# Shaping a nanobody against a Microvirga DUF6894 protein

The target is a DUF6894 domain-containing protein from the bacterium Microvirga, and the sequence here may be just one domain of it.

Target sequence: MPRYFFDTYDGERFFPDEEGQELEDTEAAKREAERALSDMARDGLPDGDQRSFIVSVRAEAGQVVLRAALSLVVEYPSRAQD

The site spans a strand carrying Phe6 and Thr8, an acidic loop region from Asp10 to Gln21, and a helical face from Glu32 to Asp43. The binder is a nanobody, numbered sequentially along its chain.

Starting nanobody: DVQLVESGGGLVQPGGSLRLSCAASGRTSSIKATGWFRQAPGKEREFVVAITKSGRTLDAVSLEGRFTISRDNAKNTVYLQINSLRPEDTAVYYCASVKSSIISSPRPWLRADYWGQGTLVTVSS

Predicted structure:
């Protein structure tokens, strides 16, 4: 099975994946990245109006094969409508 | 699948030391990292320390370096050495392991793939 490495950014810190995981294909790696984004959001969402989480998936040769992001943005529209 | 069994808990005096063991059995080749959590009465479970298969460690900053993790890959066992024990260290200590190589912070470890049943450490005079 191909091995994929999942480097993460939680909006403050970067965490390189030094272990990697053997997964069937890139679609499996995408699902794993999406699960990791969901986990980071659940654990790391602050009181703030903006936060971004990023997962970069690297193949064993070192190239990034996909990148996924999850962002929260809270916007307060103009009060002129109230 | 994977079973984790903690041992080494017990009653100790303040200032003493204790070594906990976490033995893994089953499909242990799938484990990417193993760590320790603790839960004191009336408190939330908290992260203590973790070690990856390659030996990289993650420590809880608040524990002042009194907790040392190591692993013996040949025995599929992870050890927690606790030094200078304090009454505040009284808790049930849980071993946990993950199949994912994604180690972004201590908090995602609360959803670890495998958990032991815990071993009680009591620190009292």
């Amino acid at each position: 099975m191909p091995r994929y490495f999942f480097d993460t950014y939680d909006g403050e810190r970067f965490f390189p994946d030094e272990e990697g995981q053997e997964l069937e294909d890139t679609e499996a790696a995408k699902r794993e990245a999406e699960r990791a984004l969901s986990d980071m959001a659940r654990d790391g969402l602050p009181d703030g109006d903006q936060r971004s989480f990023i997962v970069s998936v690297r193949a064993e040769a070192g190239q990034v094969v996909l990148r996924a992001a999850l962002s929260l943005v809270v916007e307060y529209p103009s009060r002129a409508q109230d | 699948d994977v079973q984790l069994v903690e041992s080494g808990g017990g009653l100790v005096q303040p200032g003493g030391s204790l070594r906990l063991s976490c033995a893994a059995s089953g499909r242990t080749s799938s484990i990417k990292a193993t760590g320790w959590f603790r839960q004191a009465p009336g408190k939330e479970r908290e992260f203590v320390v973790a070690i990856t298969k390659s030996g990289r460690t993650l420590d809880a900053v608040s524990l002042e370096g009194r907790f040392t993790i190591s692993r013996d890959n040949a025995k599929n066992t992870v050890y927690l050495q606790i030094n200078s024990l304090r009454p505040e260290d009284t808790a049930v200590y849980y071993c946990a392991s993950v199949k994912s190589s994604i180690i972004s912070s201590p908090r995602p470890w609360l959803r670890a793939d495998y958990w032991g049943q815990g071993t009680l450490v009591t620190v009292s005079s």

All structures and binding outcomes here are computed, and none is measured. Each round alters the best design so far, called the parent.

## Round 1: S54V

Does S54V, in the nanobody's CDR2, favour binding or disfavour it? The prediction disfavours it.

The parent's Ser54 hydrogen-bonds to target Glu19 through both backbone and side chain. Valine has no hydroxyl to offer the carboxylate, which may be the cost. The variant has no reliable modelled pose, so its own contacts are unknown. Ser54 stays.

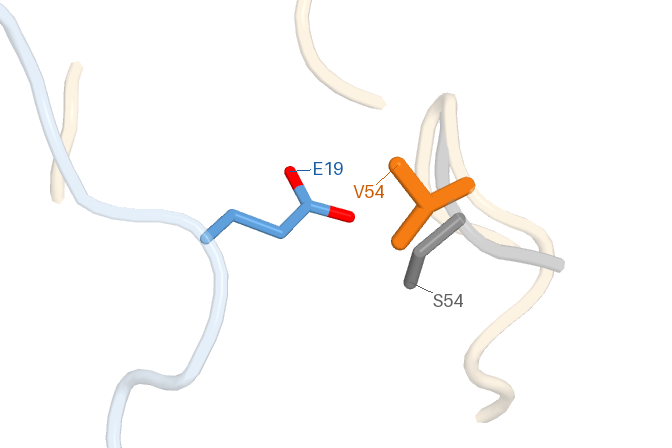
S54V is shown beside target Glu19, with the old side chain gray, the new one orange and target residues blue. In every panel, a dashed line is a polar contact in that particular model; the text follows the consensus of the predictions, so the two can differ.

## Round 2: I102M and R107N

Does a variant with I102M and R107N, both in CDR3, outperform the parent at binding? No, it is predicted to underperform by a wide margin.

Binder Ile102 rests against target Phe6, Glu32 and Ala36, while binder Arg107 lies against target Asp43. Methionine replaces a compact, branched side chain with a flexible one, and asparagine removes a positive charge near an acid. The model cannot place this variant with confidence, and either change could be responsible. Both are dropped.

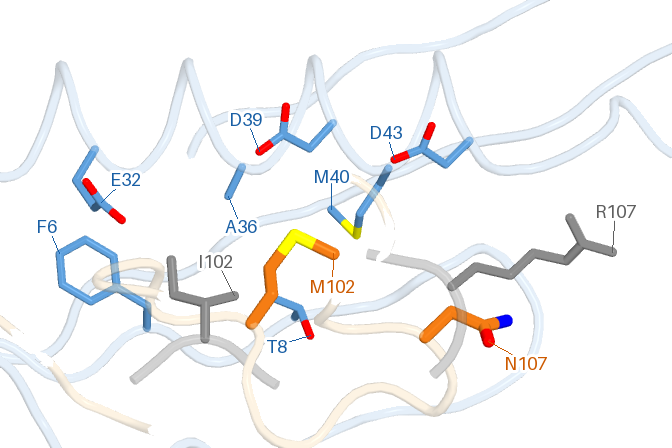
I102M and R107N are shown with target Phe6, Thr8, Glu32, Ala36, Asp39, Met40 and Asp43.

## Round 3: S101V and R107S

With S101V and R107S in CDR3, does the nanobody gain or lose affinity? It is predicted to lose affinity.

Binder Ser101 hydrogen-bonds to target Asp17 and nestles against Glu19, Gly20 and Gln21. Valine cannot make that side-chain bond, and serine at 107 gives up arginine's reach and charge near target Asp43. No dependable pose emerges and the two effects cannot be separated. The parent stands.

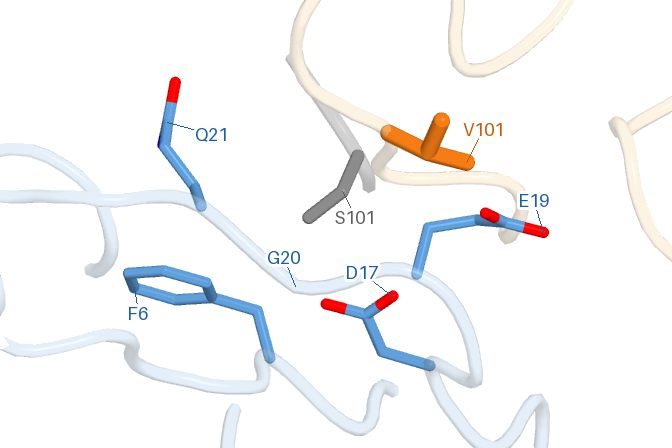
S101V is shown with target Phe6, Asp17, Glu19, Gly20 and Gln21.

## Round 4: T52R and S101T

Do T52R in CDR2 and S101T in CDR3 help binding or hinder it? In the model, they hinder it.

Binder Thr52 touches and hydrogen-bonds to target Glu19. Arginine complements that charge but is much longer, while threonine at 101 keeps a hydroxyl for target Asp17 and adds a methyl group. Crowding at either position is plausible, though the pose is too uncertain to tell. Neither change is kept.

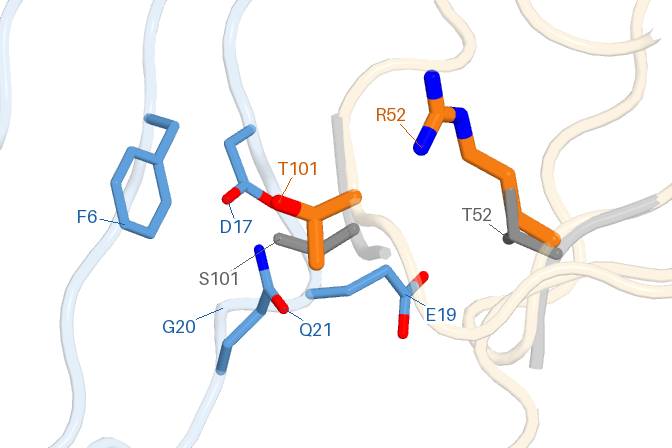
S101T and T52R are laid onto the parent's pose, with target Phe6, Asp17, Glu19, Gly20 and Gln21.

## Round 5: I102Q

Does the I102Q variant bind better than the parent? No, its predicted binding is far worse.

This time position 102 changes alone. Glutamine puts a polar amide where isoleucine meets the ring of target Phe6 and the methyl group of Ala36, and the complex no longer settles into a trustworthy arrangement. The patch probably prefers a nonpolar partner. Ile102 remains.

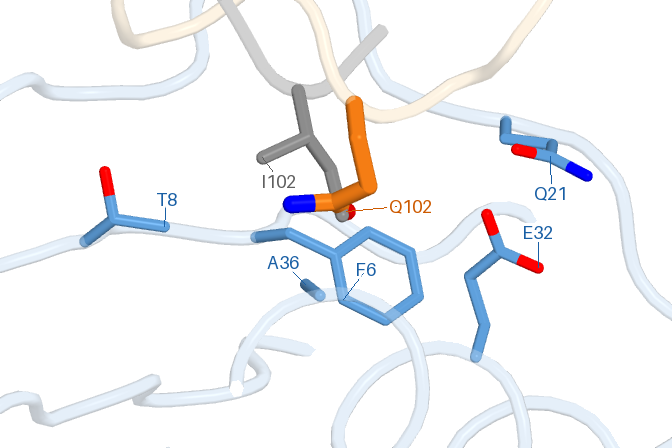
I102Q is shown with target Phe6, Thr8, Gln21, Glu32 and Ala36.

## Round 6: S54L

Does S54L raise or lower affinity relative to the parent? It lowers the expected affinity.

Leucine, like valine, removes the hydroxyl that binder Ser54 offers target Glu19, and again the placement is unreliable. Two differently shaped hydrophobic residues giving the same result suggests that a small hydrogen-bond donor suits this spot. Serine is retained.

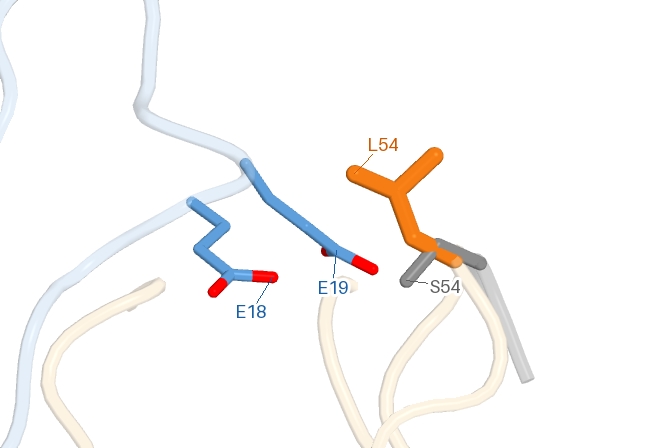
S54L is shown with target Glu18 and Glu19.

## Round 7: S101Q

Is S101Q favourable or unfavourable for binding? It is computed to be unfavourable.

Glutamine can donate hydrogen bonds, but its amide sits farther from the backbone than the serine hydroxyl that meets target Asp17. With no credible pose to inspect, we can only infer that polarity is not enough and that space beside the target's loop is limited. The change is discarded.

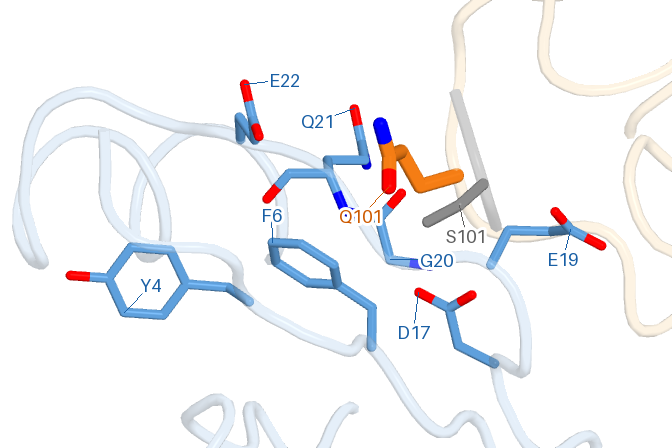
S101Q is laid onto the parent's pose, with target Tyr4, Phe6, Asp17 and Glu19 through Glu22.

## Round 8: T52H and R107K

Does the variant with T52H and R107K outdo the parent? No, it falls behind in predicted binding.

Histidine puts a ring in place of the small threonine that bonds to target Glu19. Lysine preserves the positive charge near target Asp43 and looks the milder change, but this pair cannot establish that. The binding geometry is unresolved, and both changes are set aside.

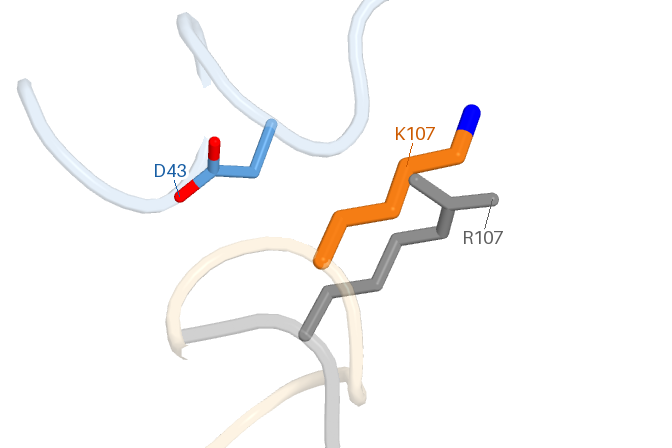
R107K is shown beside target Asp43.

## Round 9: S100Y

Does S100Y, in CDR3, strengthen or weaken binding? It is predicted to weaken it greatly.

Binder Ser100 hydrogen-bonds to Glu32 on the target's helix. Tyrosine also has a hydroxyl, but carries it at the far end of a large, rigid ring. The model finds no convincing way to dock the variant, perhaps because that ring has no room. Ser100 stays.

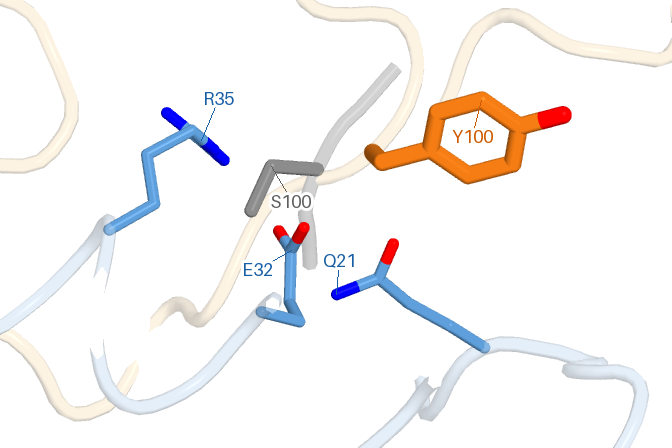
S100Y is laid onto the parent's pose, with target Gln21, Glu32 and Arg35.

## Round 10: I102R

Does I102R favour binding or disfavour it? The model disfavours it, though less severely than I102Q.

Arginine might pair with a nearby acid such as target Glu32, but it gives up isoleucine's compact fit against Phe6 and Ala36. Its pose is uncertain, so no such pairing can be confirmed. All the replacements tried at 102 are consistent with a need for a branched, nonpolar side chain, and isoleucine is kept.

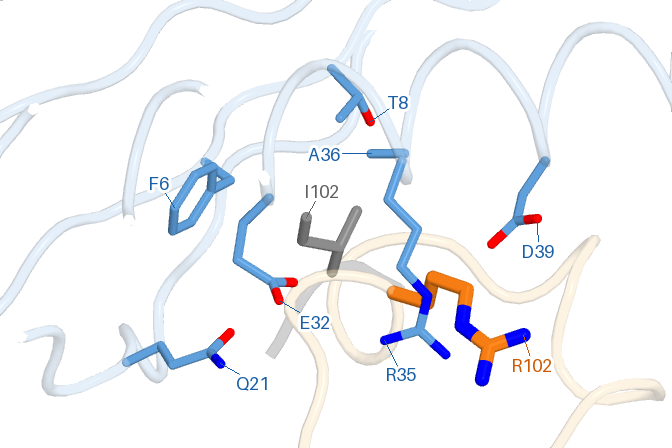
I102R is shown with target Phe6, Thr8, Gln21, Glu32, Arg35, Ala36 and Asp39.

## Round 11: P108I

Does the variant with P108I, in CDR3, outperform the parent? Yes, it is predicted to bind better.

Binder Pro108 only grazes target Asp43, whereas isoleucine lies against Ala36 and Asp39 on the helix. Elsewhere in CDR3, Ile103 gains contact with target Phe15. The extra nonpolar surface probably helps, and removing proline's backbone constraint may let the loop settle differently. This variant becomes the parent.

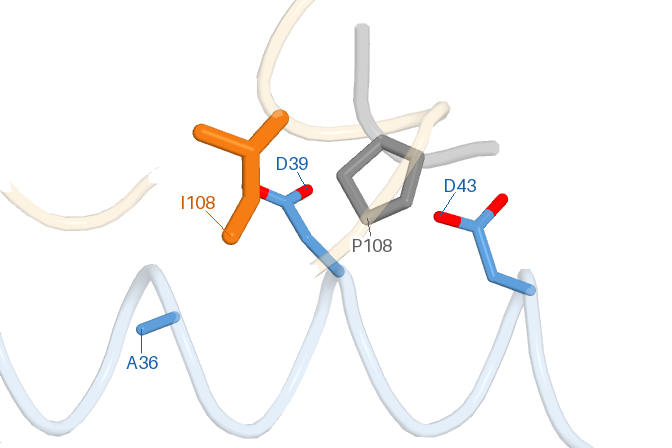
P108I is shown with target Ala36, Asp39 and Asp43.

## Round 12: S101W

Does the S101W variant gain or lose affinity against the new parent? It suffers a large predicted loss.

Binder Ser101 still bonds to target Asp17, close against Glu19 and Gly20. Tryptophan brings the bulkiest side chain to this spot, and no well-defined complex results. Every replacement tried here is larger than serine, which points to a tight space. The parent is unchanged.

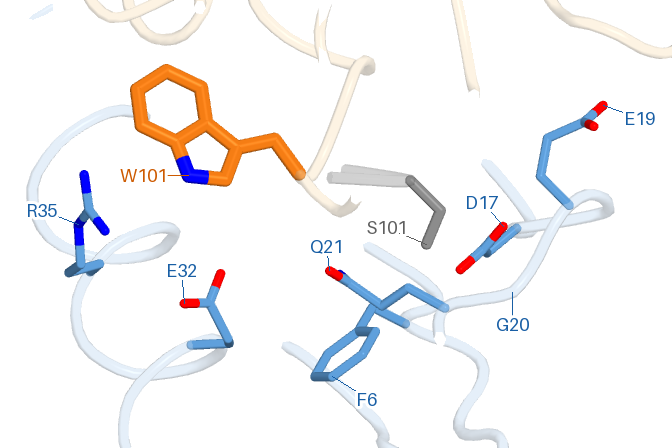
S101W is laid onto the parent's pose, with target Phe6, Asp17, Glu19, Gly20, Gln21, Glu32 and Arg35.

## Round 13: S104V and P106A

Do S104V and P106A, both in CDR3, help binding or hinder it? Together they are predicted to help.

Binder Ser104 hydrogen-bonds to target Thr8 and touches Phe15. Valine gives up the bond but fits against Thr8, Phe15 and Met40, a largely nonpolar cluster. At 106, proline's contact with target Asp43 becomes a backbone hydrogen bond, plausibly because alanine has the amide hydrogen that proline lacks. Binder Lys32, in CDR1, loses contact with target Gln21. Neither change can be credited alone, and both are carried forward.

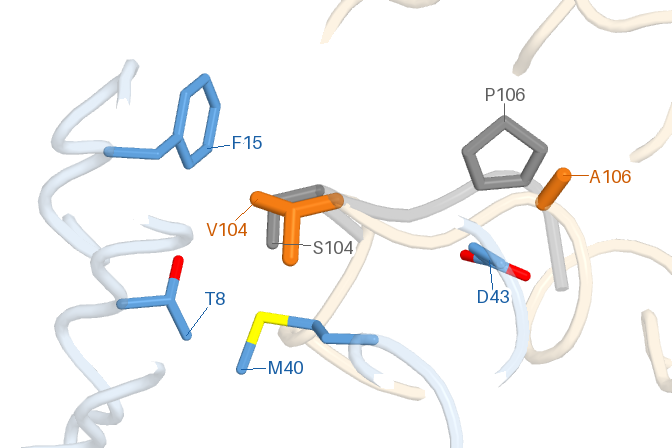
S104V and P106A are shown with target Thr8, Phe15, Met40 and Asp43.

## Round 14: R56F and R107H

Does a variant with R56F in CDR2 and R107H in CDR3 surpass the parent? No, its modelled binding is weaker.

Binder Arg56 lies over target Phe15 and Pro16 and forms a salt bridge with Glu18, while phenylalanine holds no lasting contact. Histidine at 107 keeps arginine's contacts with target Asp39 and Arg42 and its backbone bond to Asp43. It also adds a hydrogen bond to Asp43 and removes the like-charge pairing with Arg42.

Binder Lys32 regains target Gln21, but binder Ile103 loses Phe15. The lost Arg56 contacts look the likelier cause, although neither change is tested alone. Both arginines stay.

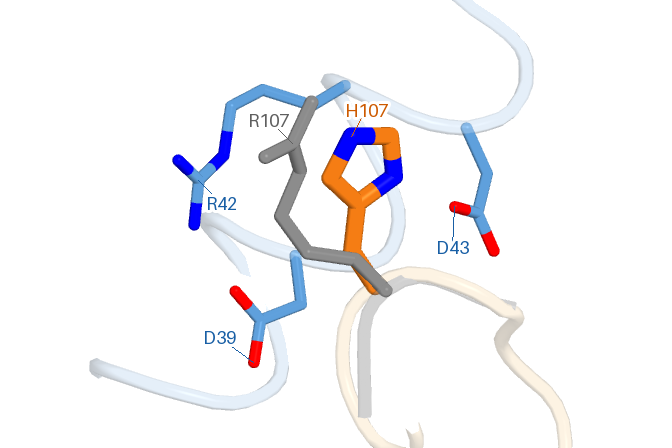
R107H is shown with target Asp39, Arg42 and Asp43.

## Round 15: L58W

Does L58W, in CDR2, raise or lower affinity? It raises the predicted affinity.

Leucine and tryptophan both lie against target Arg13 and Phe15, but the broad indole ring offers more surface, of a kind that suits arginine and aromatic neighbours. Binder Thr52 also gains contact with Phe15, and binder Ser54 adds a hydrogen bond to target Glu18, suggesting that CDR2 sits more snugly. Trp58 joins the parent.

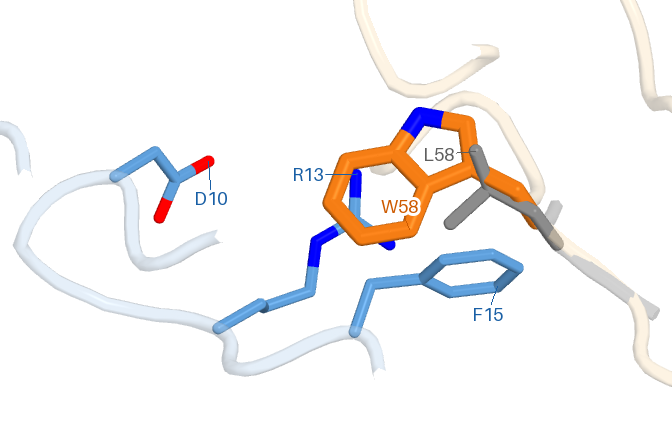
L58W is shown with target Asp10, Arg13 and Phe15.

## Round 16: I103D and A106P

Are I103D and A106P, in CDR3, favourable or unfavourable for binding? The pair is computed to be strongly unfavourable.

Binder Ile103 rests on target Phe15. Aspartate instead forms a salt bridge with Arg35, but also approaches the like-charged Glu32. Proline at 106 touches Phe15 and loses alanine's backbone bond to Asp43.

The pose shifts. Binder Ser100 gains hydrogen bonds to target Gln21 and Glu32, and binder Lys32 touches Gln21 but loses its bond to the Gly20 backbone. The new Thr52 and Ser54 contacts from round 15 disappear. The gains apparently cannot offset the losses, and neither change is kept.

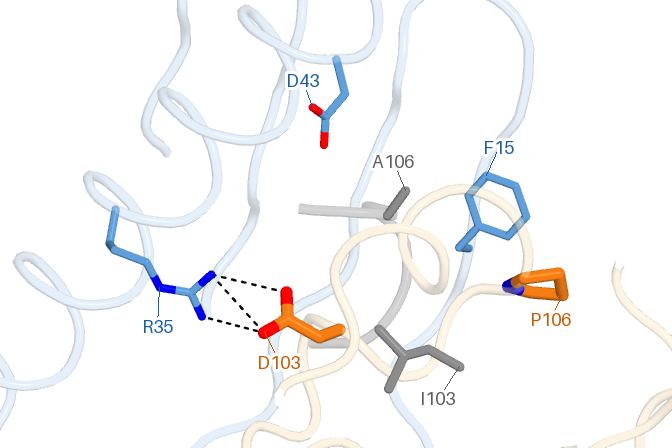
I103D and A106P are shown with target Phe15, Arg35 and Asp43.

## Round 17: I103M

Does the I103M variant outperform the parent? No, it is expected to bind less well.

Isoleucine and methionine both touch target Phe15, so the contacts do not explain the difference. Methionine's greater flexibility may make it costlier to hold in place. Ile103 remains.

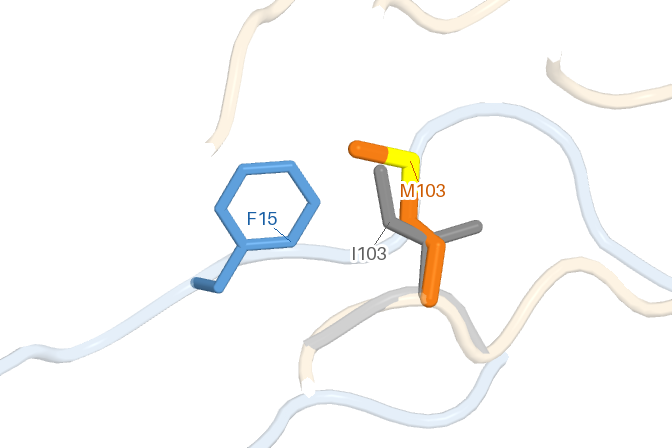
I103M is shown beside target Phe15.

## What this target wants

The best design is the one from round 15, carrying L58W, S104V, P106A and P108I. Its modelled interface is confident, and its predicted binding is far better than that of the start.

Final nanobody: DVQLVESGGGLVQPGGSLRLSCAASGRTSSIKATGWFRQAPGKEREFVVAITKSGRTWDAVSLEGRFTISRDNAKNTVYLQINSLRPEDTAVYYCASVKSSIIVSARIWLRADYWGQGTLVTVSS

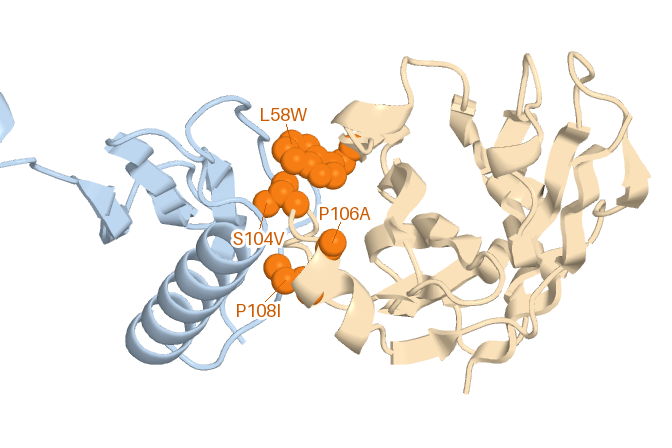
The whole final complex is shown with the target pale blue, the binder pale orange and the side chains that differ from the start as orange spheres.

Although the site is acidic, the predictions favour covering its nonpolar parts. Binder Trp58, Ile103 and Val104 gather around target Phe15, Ile102 meets Phe6 and Ala36, and Ile108 lies on the helix at Asp39. Branched hydrophobic side chains suit these CDR3 positions, and a broad aromatic ring suits 58.

Against the target's acidic loop, the predictions favour small hydroxyl residues: binder Thr52 at Glu19, Ser54 at Glu18 and Glu19, and Ser101 at Asp17. They also favour serine over tyrosine at 100 and, on the evidence of paired changes, a free backbone amide at 106 for target Asp43.

Salt bridges complete the modelled interface, joining binder Arg56 to target Glu18, binder Asp59 to target Arg13, and binder Arg111 to target Asp39. The last two are never varied, and Arg107 changes only alongside other positions, so their importance is unsettled.

The predictions argue against bulk at 100 and 101, hydrophobic side chains at 54, polar or charged ones at 102, and methionine at 103.